Scientist: How does an antibody grip a largely helical surface where hydrophobic side chains lie among both acidic and basic ones? That is the problem at this site on Mini-ribonuclease 3 from Bacillota.

The target sequence is: MEVDSKLSNTTALAYIGDAVYELYVREYVMERGGVRVDRINRMAISFVKADAQALAARGLMEDFLTEEELRLLKRARNHTRTSKPRGSTPIDYKLATGLEALVGYLYLSGNKERCDEVIARAIRLIEEGRE

The starting antibody Fv is: VH: QVQLVQSGAEVKKPGSSVKVSCKASGYTFTDSTISWVRQAPGQGLEYLGYIRVKSGRTNYNEKFKGRVTITADKSTSTAYMELSSLRSEDTAVYYCAREVNQTYPASAFDVWGQGTMVTVSS VL: DVVMTQSPLSLPVTLGQPASISCRSSQSLRFTPDSILLNWFQQRPGQSPRRLIYKASNLSSGVPDRFSGSGSGTDFTLKISRVEAEDVGVYYCMQNLLLPYTFGQGTKLEIK

Here is the predicted structure of the unmutated complex.
């Protein structure tokens, strides 16, 4: 796979980042939710839905990301089409895609430690937003 | 050199309030989250809450909700913790501690203030 | 709230001998497979706490390598390979995965 060309394509980054983010969320909720599949599924949805990811993206942009990471998230957000909403606001969908693109970028560039840190902070931000 | 320097000891009457300061130096204050922890004499450590300095977002331990307020002044690099409706049980040393947001969780509670003794007595 | 339980609460040790302190959490502290949000602090008499270990097993800068941390999930151990006089104090585990953050009760280490 040619990593350099994929790193410049924010749609491709979000494609991979969606899967990576969801994997982290599923591992996280399985540790908390035990073996009840219906409970685990409800917990996972609460982290992967667009408004939750948008809340995380806003918090990350405020005081966590490097300049490079922030530019990438914004670029992905700004390039996202929102003509087909799926139960979320257009801006929430764009922000969620921005977060996923950032996760995909960190994953594909081999920066596993930073990828872990970004997803960890995102999950904490979502939990803080629930109060 | 990274430091958190707290305000001096205080003696308060029941029903009053106390505001403890925590001045940061040696790093970019707005990059941090400041947490507050207390320790009653001869007792363990108890978490009060935090403020994310840049955004102003806070979280409070439910045990103290309604009585604790945590703020930050970016211009003076100082965080504050205010505890109201003081009781004798609030007699403790109050600490601030930091984390640097960009290096979480490796930086969590890596620097502590010297502590501020608050004595509540009638 | 995550309950953190330390044992023993009092630990008399002979100079130069090893020491071991246990900490158990009421919930898993695993955040990712490689990231477990458990910390150890040392509080010497009259001083503020000092972080020894973060992420269960990572030694903080400036902490002697006679200190080590291990464990995963819910069971954690702080070890001192050879106790020195300066190690006197109270040791606390703390979880920073779930709010509010919570501490163990403390283990008072004393020289016999």

Colleague: It has to cover the nonpolar surface without burying charges that lack partners. All structures and outcomes here are computed, not measured. H: and L: mark the antibody's heavy and light chains, target residues have no prefix, and numbering runs sequentially along each chain.

Scientist: The first round pairs H:Arg52Leu in CDR-H2 with H:Glu99Asp in CDR-H3. How does it fare?

Colleague: It ranks lower, so the start remains the current lead. H:Arg52 forms a salt bridge with Glu128, and H:Glu99 with Arg121. Leucine has no charge and aspartate has less reach, so both bridges may suffer, but the variant cannot be placed reliably and neither edit is isolated.

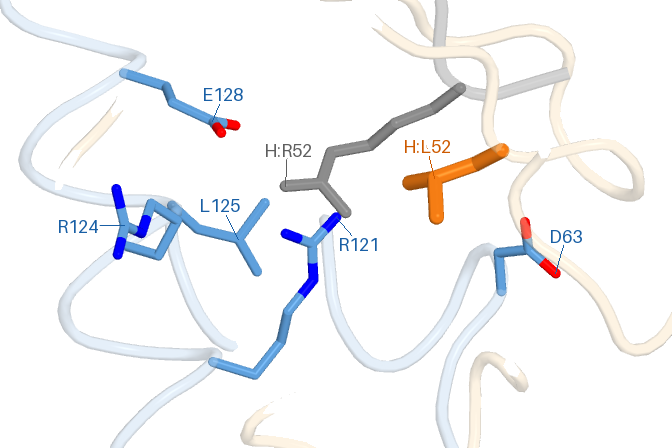
H:Arg52Leu near Arg121, Arg124 and Glu128, with the old side chain gray, the new one orange and target residues blue. Each close-up shows one of several predicted models, with close polar atoms joined by dashes; the text follows the consensus of the predictions, so the two can differ.

Scientist: What about L:Ser35Leu in CDR-L1?

Colleague: That ranks far higher and becomes the current lead. Serine has no consistent partner, whereas leucine rests against Asp116, probably covering surface that serine cannot reach. Elsewhere, L:Phe31 picks up Tyr24, H:Asn101 meets Asp63 and H:Pro105 meets Glu117, although L:Arg30 loses its packing against Glu31.

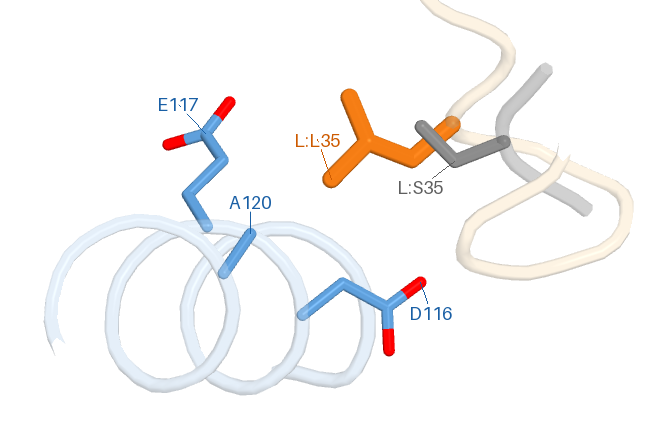
L:Ser35Leu with Asp116, Glu117 and Ala120.

Scientist: And H:Arg57Lys in CDR-H2?

Colleague: The ranking is about level, and arginine stays. Its salt bridge with Glu62 gives way to lysine lying against Glu128. Either the new contact compensates or that bridge contributes little.

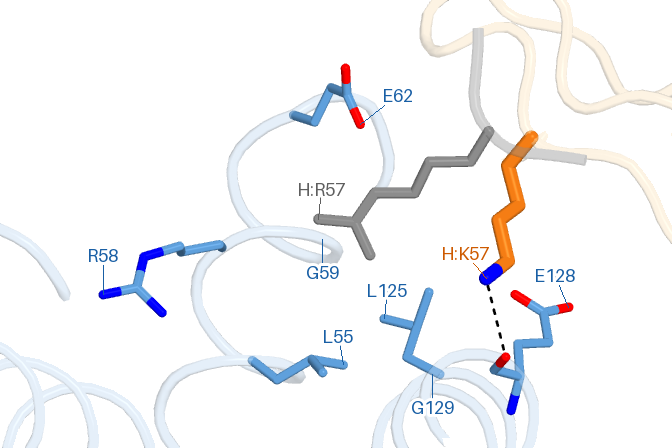
H:Arg57Lys with Arg58, Glu62, Leu125 and Glu128.

Scientist: What does H:Asn101Trp do in CDR-H3?

Colleague: It is expected to hurt badly and is dropped. Asparagine fits against Asp63 and hydrogen-bonds to it. The bulky indole may not fit that polar spot, though there is no dependable model of the variant complex to confirm this.

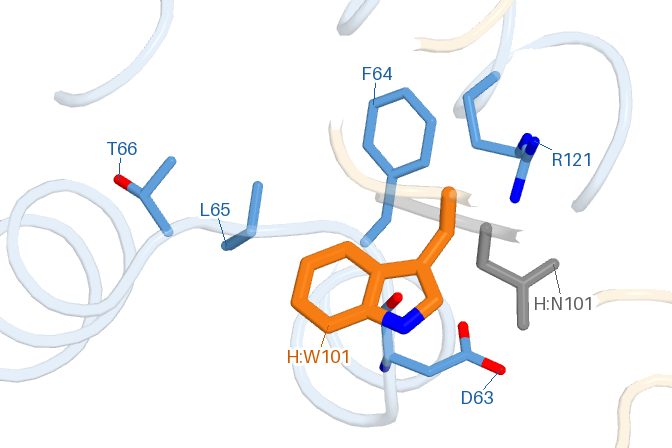
H:Asn101Trp beside Asp63, Phe64 and Leu65.

Scientist: Suppose L:Thr32Tyr in CDR-L1 comes together with L:Leu99Tyr in CDR-L3?

Colleague: The pair ranks far worse, and neither is kept. L:Thr32 touches Tyr24 and hydrogen-bonds to Asp116; its replacement lies against Leu23, Tyr24 and Glu27, abandoning Asp116. L:Leu99 spans Arg124 and Glu128, while tyrosine there retains only Glu128. Either loss could matter.

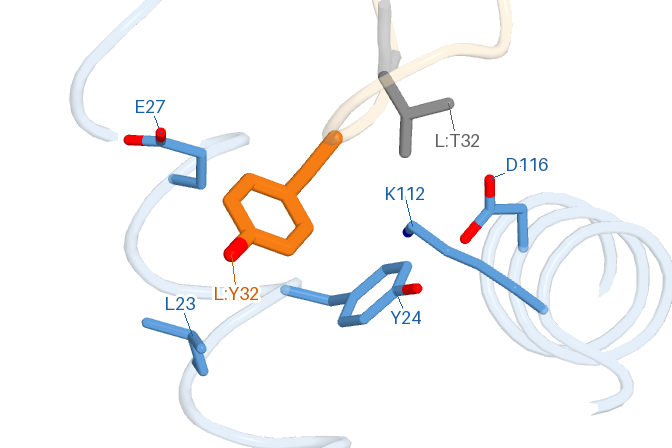
L:Thr32Tyr with Leu23, Tyr24, Glu27 and Asp116.

Scientist: How about H:Tyr104Asp in CDR-H3 with L:Tyr101Ala in CDR-L3?

Colleague: It ranks much the same, so the current lead stands. Both tyrosines hydrogen-bond to Arg124, and H:Tyr104 also leans on Phe64 and Arg121. Neither replacement keeps a lasting contact, but the backbone of L:Asn96 gains a hydrogen bond to Arg124, which may offset some of the loss.

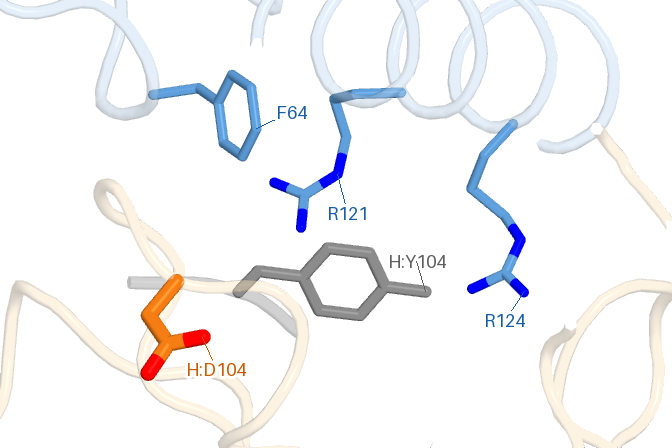
H:Tyr104Asp with Phe64, Arg121 and Arg124.

Scientist: What happens with L:Tyr101Phe alone?

Colleague: This ranks higher and is carried forward. The ring still lies against Arg124, while the hydroxyl and its hydrogen bond disappear. As in the alanine variant, the L:Asn96 backbone bonds to Arg124. Removing the hydroxyl plausibly frees the arginine for that partner, and phenylalanine does so without sacrificing the packing.

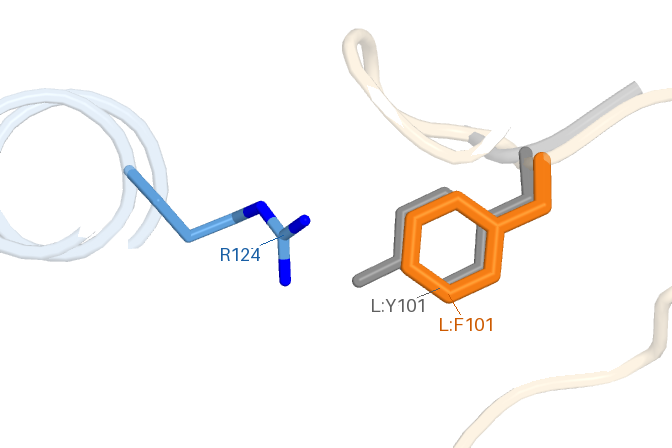
L:Tyr101Phe beside Arg124.

Scientist: How does L:Asp34Trp in CDR-L1 compare with that design?

Colleague: It ranks lower, so aspartate remains. Aspartate only grazes Lys112 and Asp116, whereas tryptophan settles against Lys112, and a hydrogen bond from H:Asn59 to Glu131 is lost. Giving up a negative charge near the lysine may also cost more than the ring returns.

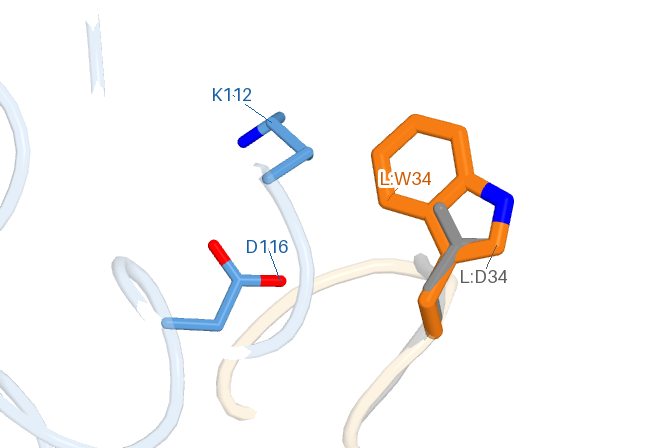
L:Asp34Trp with Lys112 and Asp116.

Scientist: This round combines H:Tyr104Arg with L:Phe31Tyr in CDR-L1. What is the prediction?

Colleague: It is expected to be a much weaker binder and is set aside. L:Phe31 nestles among Tyr24, Tyr28, Ile119, Ala120 and Ile123, where a hydroxyl could be costly to bury. Replacing H:Tyr104 with arginine could put positive charge beside Arg121 and Arg124. Both explanations are conjecture, since the variant's placement is uncertain.

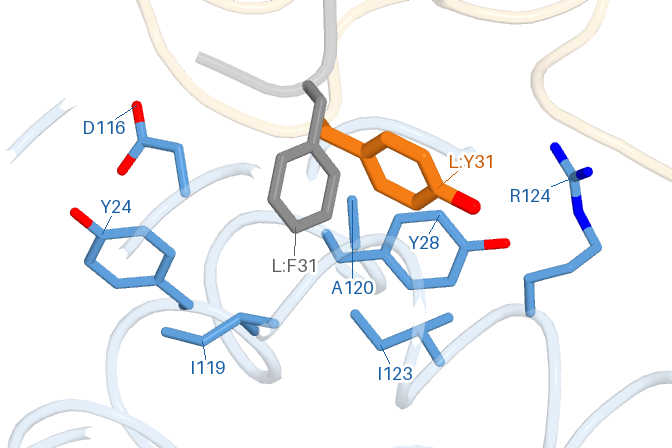
L:Phe31Tyr among Tyr24, Tyr28, Ile119, Ala120 and Ile123.

Scientist: And L:Phe31Val together with L:Phe101Met?

Colleague: That ranks worse, and both phenylalanines stay. Of the whole hydrophobic patch, valine reaches only Ala120, while methionine scarcely meets Arg124. A new contact between L:Leu97 and Tyr28 apparently cannot make up for this, though the two edits' shares are unknown.

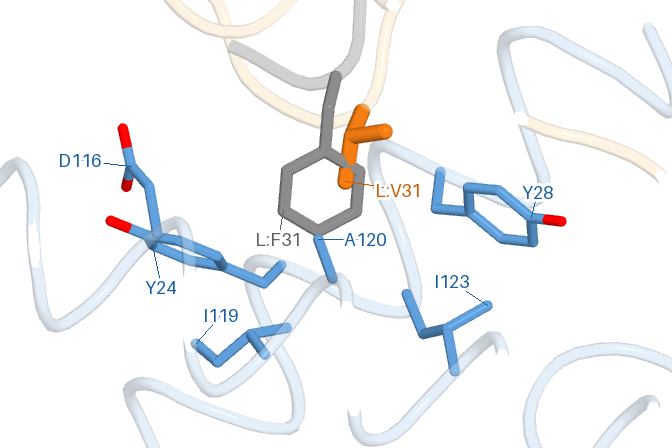
L:Phe31Val among Tyr24, Tyr28, Ile119, Ala120 and Ile123.

Scientist: What comes of H:Tyr50Arg in CDR-H2?

Colleague: It ranks far lower and is not retained. Tyrosine sits against Glu128 and hydrogen-bonds to it. Arginine makes a salt bridge there but also approaches Arg124, so repulsion may cancel the attraction. Farther off, H:Tyr104 loses Phe64 and L:Phe31 loses Tyr24, suggesting a wider disturbance.

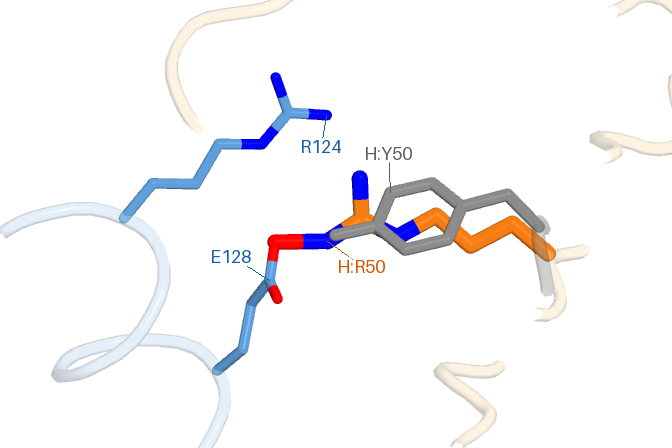
H:Tyr50Arg with Arg124 and Glu128.

Scientist: What about H:Ala106Phe in CDR-H3 plus L:Leu29Ala in CDR-L1?

Colleague: Together they rank better, and both enter the current lead. H:Ala106 makes no stable contact, but phenylalanine reaches Glu117, Ala120 and Arg121; even charged side chains offer carbon stems for a ring to cover. H:Pro105 gains Phe64 and L:Leu98 gains Tyr28, while H:Tyr104 lets go of Phe64, Arg121 and Arg124. Neither L:Leu29 nor its replacement steadily touches the target, but that edit could act through loop shape, so the credit belongs to the pair.

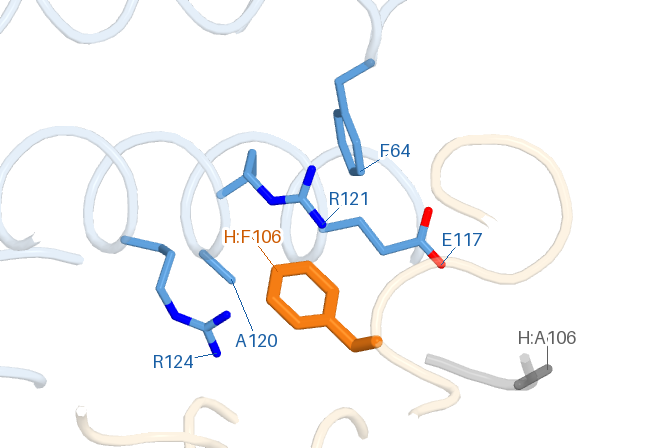
H:Ala106Phe near Glu117, Ala120 and Arg121, with the old binder laid onto the new pose.

Scientist: Where does H:Lys54Gln in CDR-H2 land?

Colleague: Roughly even with the current lead, which keeps lysine. Both side chains rest against Asp63, so the positive charge seems dispensable here.

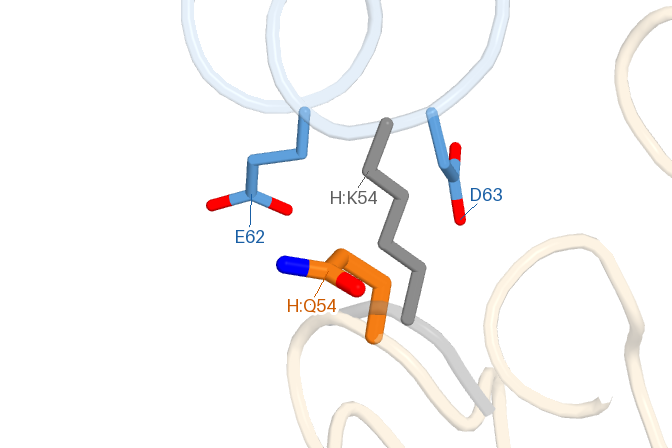
H:Lys54Gln beside Glu62 and Asp63.

Scientist: And H:Arg52Asn, in the same loop?

Colleague: It is expected to hurt, so arginine is retained. Despite sitting near Arg121 and Arg124, H:Arg52 packs against the former and bridges to Glu128. Asparagine hydrogen-bonds to Asp63 instead. H:Tyr104 regains contacts, but the bridge between H:Glu99 and Arg121 disappears. Arginine seems to support a charge network worth more than the repulsion it brings.

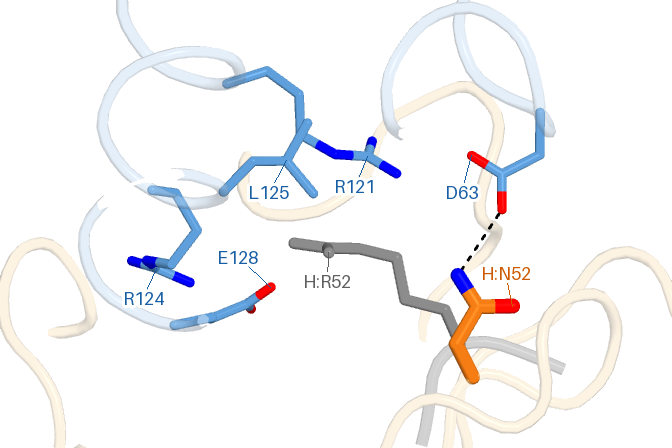
H:Arg52Asn with Asp63, Arg121, Arg124 and Glu128.

Scientist: How does L:Leu97Tyr in CDR-L3 fare?

Colleague: It ranks far worse and is discarded. Leucine just brushes Arg124, while tyrosine reaches Arg32. Meanwhile L:Phe31 loses Tyr24, Asp116 and Ile119, even as its neighbours gain contacts. The larger ring may shift CDR-L1 out of its seat on the hydrophobic patch.

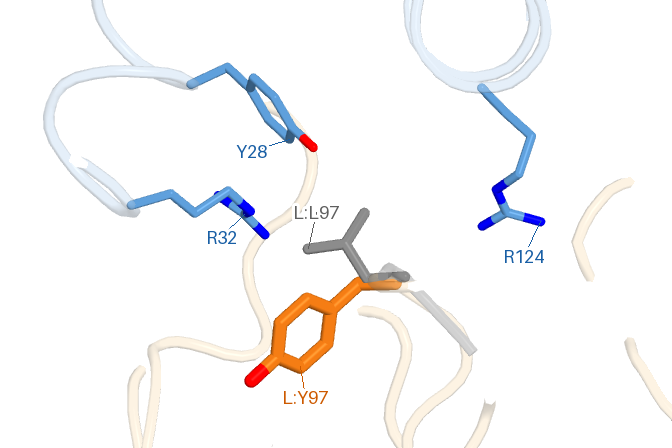
L:Leu97Tyr with Tyr28, Arg32 and Arg124.

Scientist: What does H:Phe106Asn do?

Colleague: That variant is expected to be a weaker binder, so phenylalanine stays. Asparagine holds none of the ring's contacts with Glu117, Ala120 and Arg121. H:Gln102 and H:Pro105 also lose Phe64, although H:Tyr104 returns to it. With L:Ala29 unchanged, this comparison supports a contribution from H:Phe106 itself.

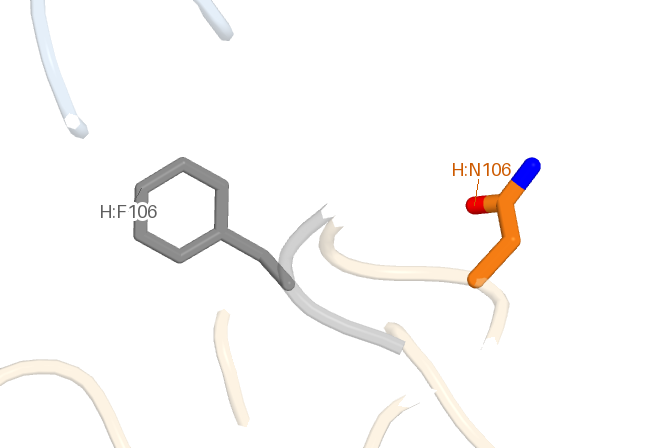
H:Phe106Asn with the old binder laid onto the new pose and no target residue close enough to draw.

Scientist: Which design is best overall?

Colleague: The one carrying L:Ser35Leu, L:Tyr101Phe, H:Ala106Phe and L:Leu29Ala. It ranks far higher than the start, and its interface is predicted with confidence.

Its sequence is: VH: QVQLVQSGAEVKKPGSSVKVSCKASGYTFTDSTISWVRQAPGQGLEYLGYIRVKSGRTNYNEKFKGRVTITADKSTSTAYMELSSLRSEDTAVYYCAREVNQTYPFSAFDVWGQGTMVTVSS VL: DVVMTQSPLSLPVTLGQPASISCRSSQSARFTPDLILLNWFQQRPGQSPRRLIYKASNLSSGVPDRFSGSGSGTDFTLKISRVEAEDVGVYYCMQNLLLPFTFGQGTKLEIK

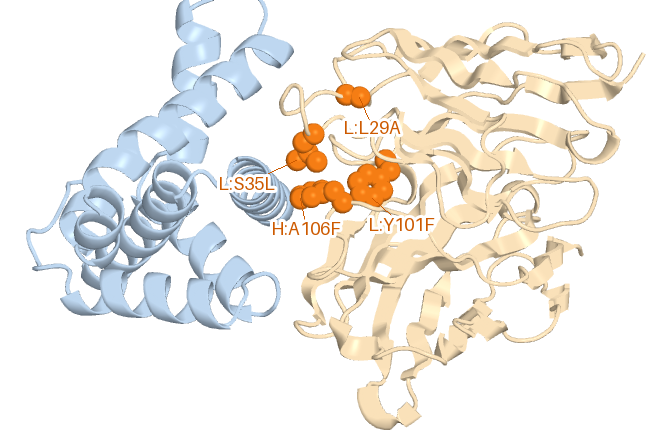
The whole final complex, with the target pale blue, the binder pale orange and side chains that differ from the start as orange spheres.

Scientist: So what does this target want from a binder?

Colleague: The predictions favor nonpolar side chains along the helix that runs through Asp116 and Arg124. L:Phe31 fills the hydrophobic patch, L:Leu35 covers Asp116, H:Phe106 spans Glu117, Ala120 and Arg121, and L:Phe101 lies against Arg124 while the L:Asn96 backbone bonds to it.

Around these, they favor well-placed polar partners: H:Tyr50 and H:Arg52 for Glu128, a compact H:Asn101 for Asp63, and probably H:Glu99 for Arg121 and L:Thr32 for Asp116, though those two change only in paired edits. H:Lys54 and H:Arg57 tolerate the similarly long replacements tried.

They disfavor added positive charge beside Arg124, bulky aromatics in place of H:Asn101, L:Asp34 or L:Leu97, and changes that loosen L:Phe31. A new contact appears worthwhile here only when it outweighs those it displaces.